Target, Proline rich 5: RQLLKTELGSFFTEYLQNQLLTKGMVILRDKIRFYEGQKLLDSLAETWDFFFSDVLPTLQAIFYPVQGKEPSVRQLALLHFRNTITLSVKLEDALARAHARVPPAIVQMLLVLQ

Starting antibody Fv (H: marks the heavy chain and L: the light chain, target residues have no prefix, and each chain is numbered sequentially): VH: QVQLQESGPGLVKPSETLSLTCTVSGFSVRGSRWHWVRQAPGKGLEWLGVINVLGKATYNTPFTSRLTISVDTSKNQFSLKLSSVTAADTAVYYCARLTYDDSYHWGQGTLVTVSS VL: EIVLTQSPDFQSVTPKEKVTITCRASQSVGDDLHWYQQKPDQSPKLLIKHASTLESGIPSRFSGSGSGTDFTLTINSLEAEDAATYYCQQGSGKTVTFGQGTKLEIK

This is the structural model for those sequences.
Amino acid sequence: RQLLKTELGSFFTEYLQNQLLTKGMVILRDKIRFYEGQKLLDSLAETWDFFFSDVLPTLQAIFYPVQGKEPSVRQLALLHFRNTITLSVKLEDALARAHARVPPAIVQMLLVLQ
Amino acid sequence: QVQLQESGPGLVKPSETLSLTCTVSGFSVRGSRWHWVRQAPGKGLEWLGVINVLGKATYNTPFTSRLTISVDTSKNQFSLKLSSVTAADTAVYYCARLTYDDSYHWGQGTLVTVSS
Amino acid sequence: EIVLTQSPDFQSVTPKEKVTITCRASQSVGDDLHWYQQKPDQSPKLLIKHASTLESGIPSRFSGSGSGTDFTLTINSLEAEDAATYYCQQGSGKTVTFGQGTKLEIK
């Protein structure tokens, strides 16, 4: 009973990481990967809002019954967003501009992903 | 609603460090970009530097060796330290917030005089 | 560093006349050029942002134009309260610079 729950949770985690999360984050990344400066900030803000407001709650609803599994689907999704999207774009360069307009969604993203 | 209040000594001796604090109310200091600008009596505006949402400071070139801008999130403040001051550093010092819609919200300014 | 050079440095103007102030950037700033008004003993006040966008609450007699390196602030019918010093400002790169200022006085 305990072993079966652990194996089922591990299976769902592998499926999410290798299929849904990986492909989903690459699709989101590819929409913005070539942007720089203000265009990047605005586009990343939209991407984060869509992810945090729509994608993330949907994933948690679908995979919520997997109890005791670490990391959670929320943690995995946030890690994939950070590693595939946030860390792969020129965010620091865009934020270094003195008059960079920083959307509130970018500030929220930075607080959540730290 | 968002208010900025400069504070610090109005008189600083030559060679010492000028230290100013800007207290932010109505907004989190982590949520914006925070600037320092000064104006010597009868002179123009001079940008000193900014600290961005990542906590990275950028300084105007003449000040890179003497200027430090920092944030204290526990007190909701940001600050300026300018070392090795001379009479040329006598000025009104403004703190300012750059809003999302590219407007500057300015503090009222505080005069700092460098004199023996 | 991007240098902003304003012209003229000083101008004495009759009320109701049109006033033109120019700002030239040493390299392109796109439309990241903003105009401020400062009266004695007051904080600077934003008039025009992004070269030509009038800030909320600013009278329509103020207008801005230009892009790249050459910019103009126009006051279409000068009023007595417009006696002030005017600054252009840019922040297109990592640093912010102001023009040296243009002082307007009323004759």

All structures and binding outcomes here are predictions from modelled interfaces, not measurements.

## Mutant 1: H:S103P

H:S103P makes the antibody much less likely to bind than the starting design, by the model. This CDR-H3 serine has no consistent contact with the target, yet with proline the complex cannot be placed reliably. Proline's rigid backbone may disturb a loop whose other residues touch H99 and R101. The starting design remains the running best.

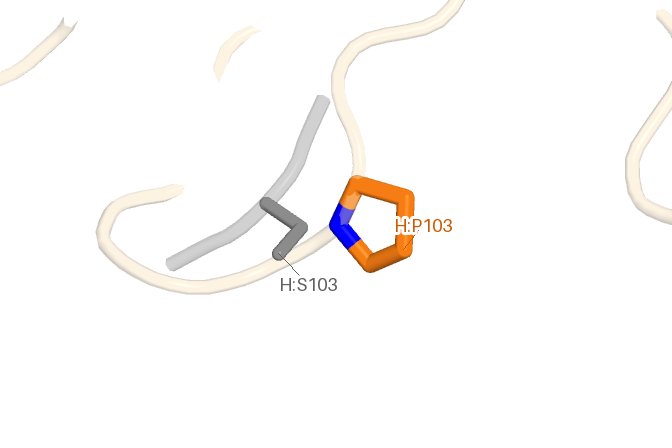
H:S103P, with no target residue in range; close-ups show old side chains in gray, new ones in orange and target residues in blue. Each close-up shows one of several predicted models, with close polar atoms joined by dashes; the description keeps to bonds found in a majority of the models.

## Mutant 2: H:R33I

With H:R33I, predicted binding becomes much more likely. The CDR-H1 arginine hydrogen-bonds to the A100 backbone and rests against V102, while isoleucine packs against both residues. A compact hydrophobic side chain seems to suit this nonpolar patch, even though H:Y100 loses P104 and L:G91 loses its backbone-to-backbone bond with H99. The mutation is kept.

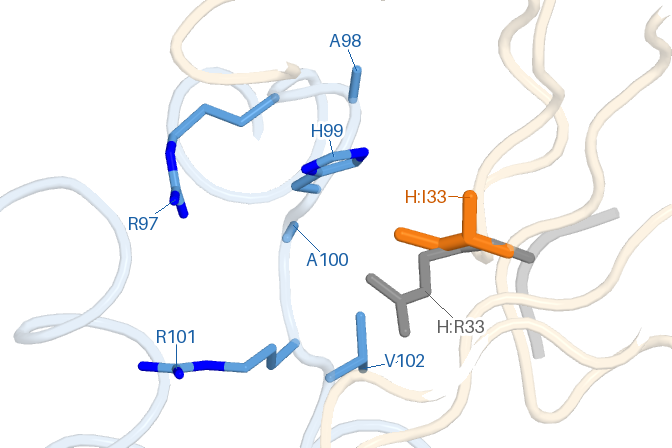
H:R33I beside target residues R97 through V102.

## Mutant 3: L:G93A

The model rates L:G93A much less likely to bind than the running best. Both residues make the same backbone hydrogen bond from CDR-L3 to A98, and L:Q89 even gains a bond to H99, so the contacts don't explain the drop. Perhaps the loop needs a backbone shape that glycine adopts more easily. Glycine stays.

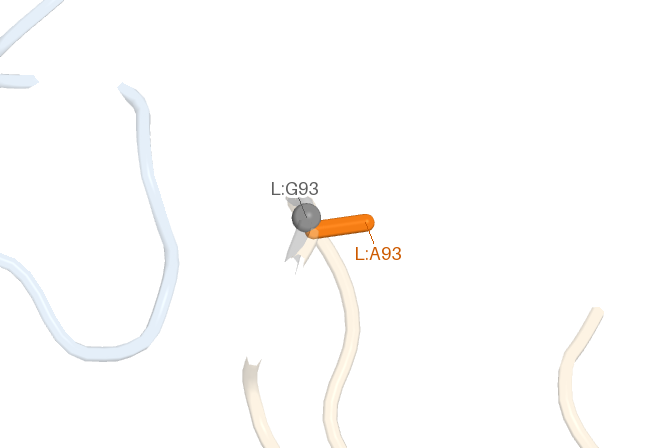
L:G93A, with no target residue near enough to draw.

## Mutant 4: H:G31R, H:I33P, H:V53I, L:K94S

Together, H:G31R, H:I33P, H:V53I and L:K94S make binding more likely in the model. H:R31 packs against V107, which glycine only grazed. H:P33 keeps V102 but lets go of A100, and H:I53 in CDR-H2 keeps L95 but lets go of V102. L:S94 trades lysine's packing against A96 for a faint touch on A98.

Elsewhere, H:W47 and H:V50 pick up A98 and H:L98 picks up R101, while H:R30 loses L111, H:L54 loses L110 and H:Y104 loses its hydrogen bond to H99. The added reach toward V107 may help, but no single mutation can be credited. All four are carried forward.

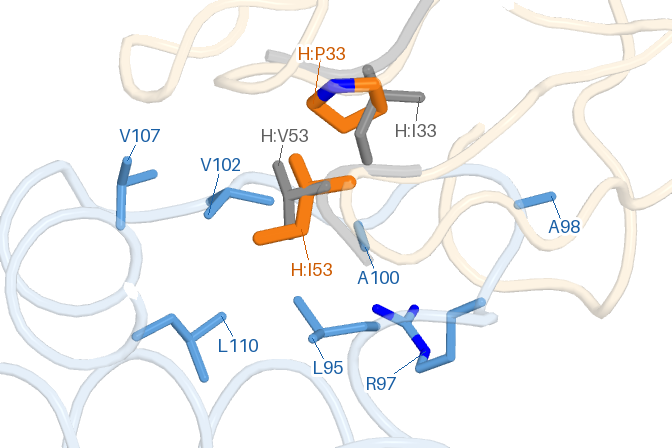
H:V53I and H:I33P with target residues including L95, A100, V102 and V107.

## Mutant 5: H:P33L, H:L98D, H:S103P, H:Y104S

The combination of H:P33L, H:L98D, H:S103P and H:Y104S is much less likely to bind, by the model. In the running best, H:P33 touches V102, H:L98 touches H99 and R101, and H:Y104 touches H99. The mutant yields no trustworthy structure to compare. H:S103P is a suspect given mutant 1, and putting a charge in place of a packed leucine could also be costly. None is kept.

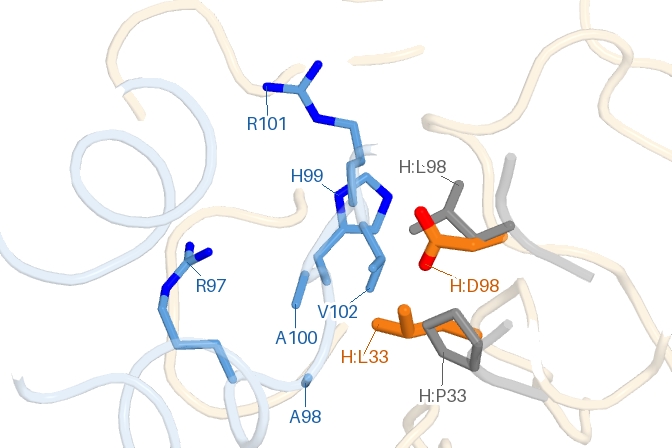
H:L98D and H:P33L, overlaid on the running best's pose, beside target residues R97 through V102.

## Mutant 6: H:P33K, H:I53V, H:G55R, L:S92Y

Predicted binding is far less likely with H:P33K, H:I53V, H:G55R and L:S92Y. H:K33 leaves V102, lies against A98 and hydrogen-bonds to the L95 and R97 backbones. H:V53 keeps L95 and regains V102. H:R55 finds no stable partner, and L:Y92 only brushes R97, just like the residues they replace.

The antibody also shifts, gaining contacts with H99, L110 and L111 but losing the H:N52 bond to the L95 backbone and the packing of H:W47 and H:V50 against A98. Lysine may be competing with H:N52 for that backbone, though this set cannot isolate a cause. The running best stands.

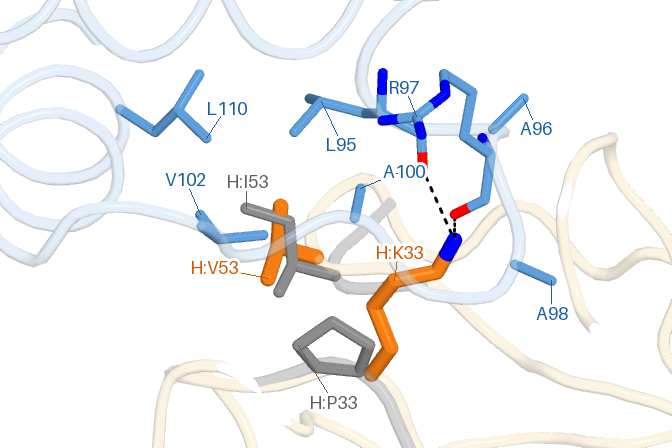
H:P33K and H:I53V with target residues including L95, R97, A98 and V102.

## Mutant 7: H:H35F, H:K56V, H:Y100S, H:D102R

H:H35F, H:K56V, H:Y100S and H:D102R leave the antibody much less likely to bind, according to the model. Beforehand, H:H35 grazes A98, H:K56 rests on A96 and H:D102 lies against R101. H:Y100 hydrogen-bonds to D42 and covers R101 through P104.

The mutant has no reliable placement, so its contacts are unknown. Removing the broad tyrosine ring and setting a positive charge beside R101 are both plausible costs. The set is dropped.

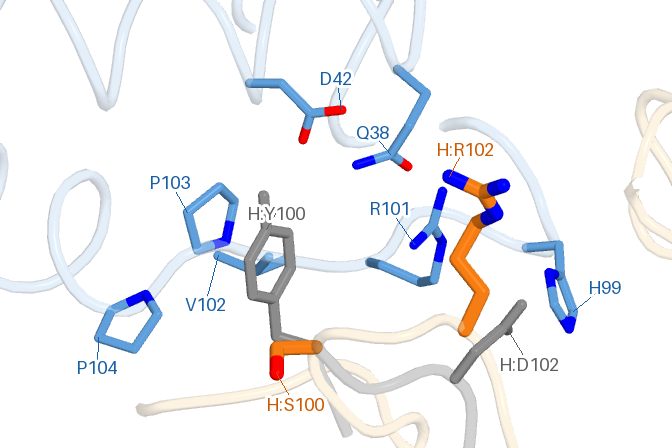
H:Y100S and H:D102R, overlaid on the running best's pose, with target residues including D42 and R101 through P104.

## Mutant 8: L:S94I

By the model, L:S94I is less likely to bind. Serine skims A98, and isoleucine skims both A96 and A98 without settling against either. Meanwhile H:L98 loses R101, and the L:G91 backbone loses a hydrogen bond to R97. The branched side chain appears to unsettle the interface for little return, so serine stays.

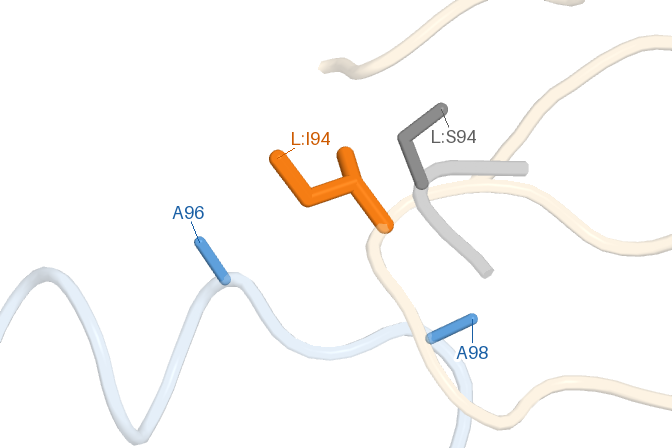
L:S94I near target A96 and A98, with the earlier antibody overlaid on the new pose.

## Mutant 9: H:Y104S

On its own, H:Y104S makes the antibody more likely to bind, by the model. The CDR-H3 tyrosine packs against H99, whereas serine has no lasting target contact. The pose shifts: H:Y100 now meets H99, and H:H35 packs against A98 and hydrogen-bonds to its backbone. H:W47 and H:V50 give up A98, and H:P33 gives up V102.

Removing the ring probably lets the target loop sit differently. This mutation was also in mutant 5, which shows how a poor combination can hide a useful change. It joins the running best.

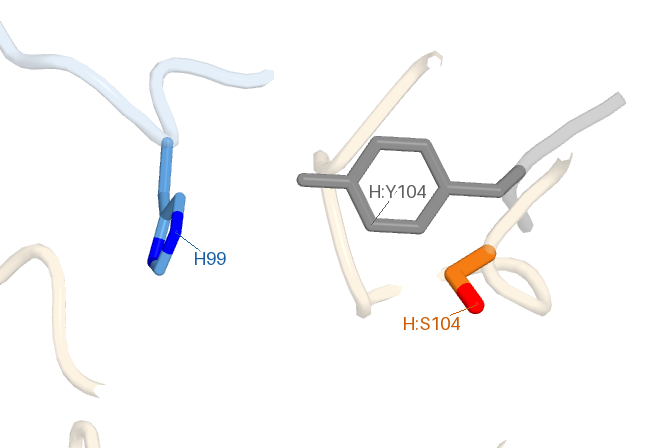
H:Y104S beside target H99.

## Mutant 10: H:L98M

The model finds H:L98M about as likely to bind as the running best. In the shifted pose, this CDR-H3 leucine only grazes A98 and H99, while methionine packs against H99. The closer fit may be offset by the cost of ordering a more flexible side chain. Leucine is retained.

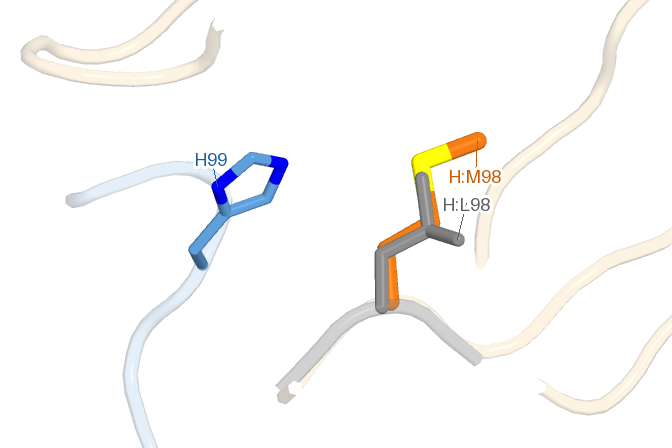
H:L98M next to target H99.

## Mutant 11: H:N52I

Binding is much less likely with H:N52I, the model predicts. The CDR-H2 asparagine hydrogen-bonds to the L95 backbone near the end of a target helix. Isoleucine packs against L95 and A96, but its side chain cannot make that bond, and H:L54 also loses E92. Nonpolar contact seems a poor substitute here, and asparagine stays.

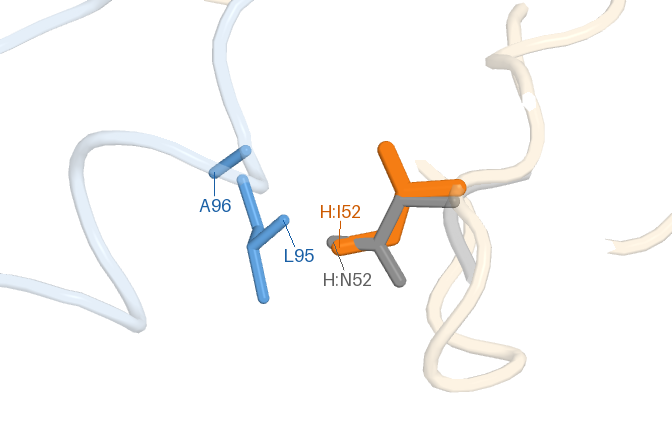
H:N52I beside target L95 and A96.

## Mutant 12: H:S103G

H:S103G leaves the predicted likelihood of binding essentially unchanged. Neither residue holds a contact with the target, which suggests that the serine side chain contributes little. The mutation is not carried forward.

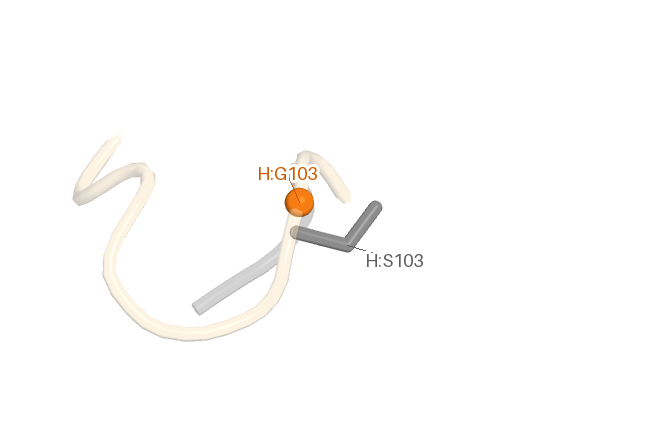
H:S103G, with no target residue within drawing distance.

## Mutant 13: H:I53Y

H:I53Y comes out of the model much less likely to bind. Isoleucine touches L95 and V102 in the current pose, and tyrosine keeps both while reaching V107. However, H:R31 loses V107, H:N52 loses its bond to L95, and H:Y100 stops packing against H99.

New backbone hydrogen bonds from H:Y100 to H99 and from L:S92 to R97 evidently don't compensate. The ring is probably too large to fit without displacing its neighbours, and isoleucine stays.

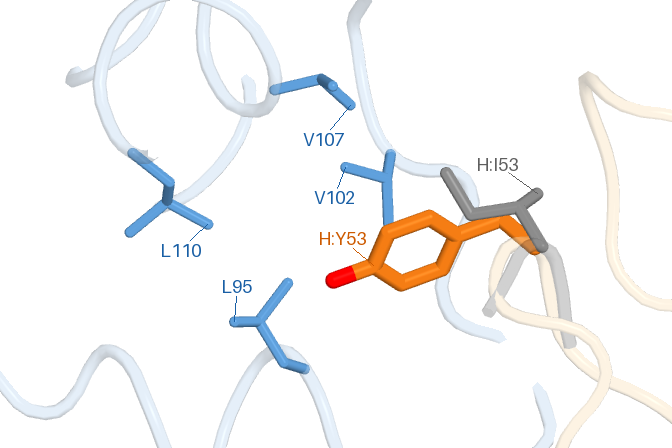
H:I53Y among target L95, V102, V107 and L110, with the earlier antibody overlaid on the new pose.

## Mutant 14: H:N52M

With H:N52M, the antibody is far less likely to bind, by the model. Methionine lies against A96 and R97, and L:D32 gains a salt bridge to R97, but the bond to the L95 backbone is gone. A flexible hydrophobic residue fares poorly just as the branched one does, pointing to that hydrogen bond as the important feature. Asparagine is retained.

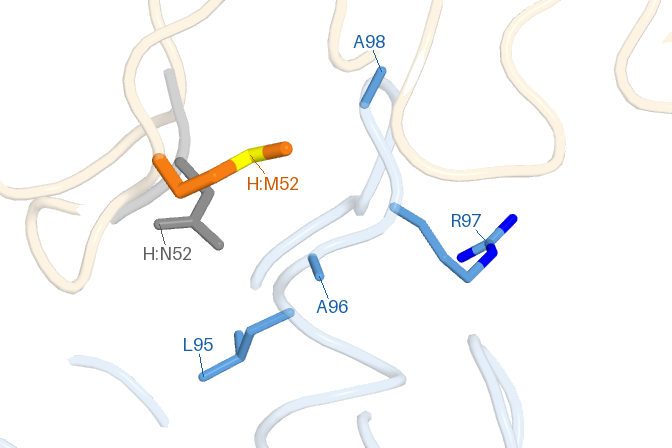
H:N52M beside target residues L95 through A98.

## Mutant 15: H:S103P

In the current background, H:S103P makes modelled binding less likely, though the drop is smaller than in mutant 1. Neither serine nor proline steadily touches the target. H:Y100 swaps its packing against H99 for a backbone hydrogen bond, and H:N52 adds packing against L95. Since glycine is tolerated here, the likely problem is proline's constraint on CDR-H3. Serine stays.

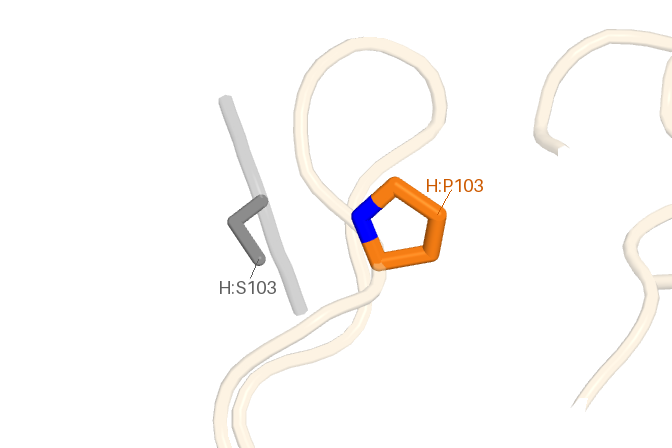
H:S103P, with the earlier antibody overlaid on the new pose and no target residue in range.

## What the predictions favor

The best design overall is mutant 9: VH: QVQLQESGPGLVKPSETLSLTCTVSGFSVRRSPWHWVRQAPGKGLEWLGVINILGKATYNTPFTSRLTISVDTSKNQFSLKLSSVTAADTAVYYCARLTYDDSSHWGQGTLVTVSS VL: EIVLTQSPDFQSVTPKEKVTITCRASQSVGDDLHWYQQKPDQSPKLLIKHASTLESGIPSRFSGSGSGTDFTLTINSLEAEDAATYYCQQGSGSTVTFGQGTKLEIK

It carries H:G31R, H:R33P (by way of isoleucine), H:V53I, H:Y104S and L:K94S. By the model, it is much more likely to bind than the starting design, and its interface is predicted with confidence.

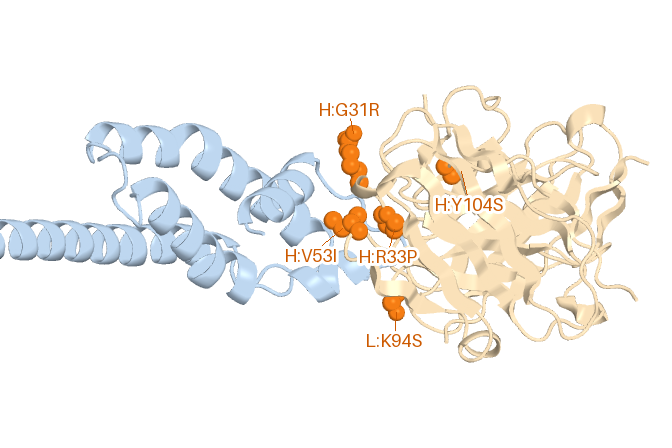
The whole final complex, with the target in pale blue, the antibody in pale orange and the side chains that differ from the start as orange spheres.

The predictions favor a binder that holds the target's R97 to V102 loop and the preceding helix end with well-placed hydrogen bonds. H:N52 bonds to the L95 backbone, H:H35 and L:G93 to the A98 backbone, and L:D32 and L:Q89 to H99. Single mutations support asparagine at H:52 and glycine at L:93 most clearly. In CDR-H3, H:Y100 lies against H99 while H:T99 and H:D101 meet R101, though none of these is tested alone.

For the nonpolar surface formed by L95, A100 and V102, the model prefers modest hydrophobic side chains: isoleucine or proline at H:33, and isoleucine over tyrosine at H:53. H:L54 extends the contact to E92, and H:R31 reaches V107. At H:104, a small serine is favored over tyrosine.

The predictions argue against hydrophobic replacements at H:52, a large ring at H:53, proline at H:103, alanine at L:93, isoleucine at L:94 and probably a long, positively charged residue at H:33. Extra contacts do not raise the predicted likelihood of binding in any mutant that gives up the bond between H:N52 and the L95 backbone.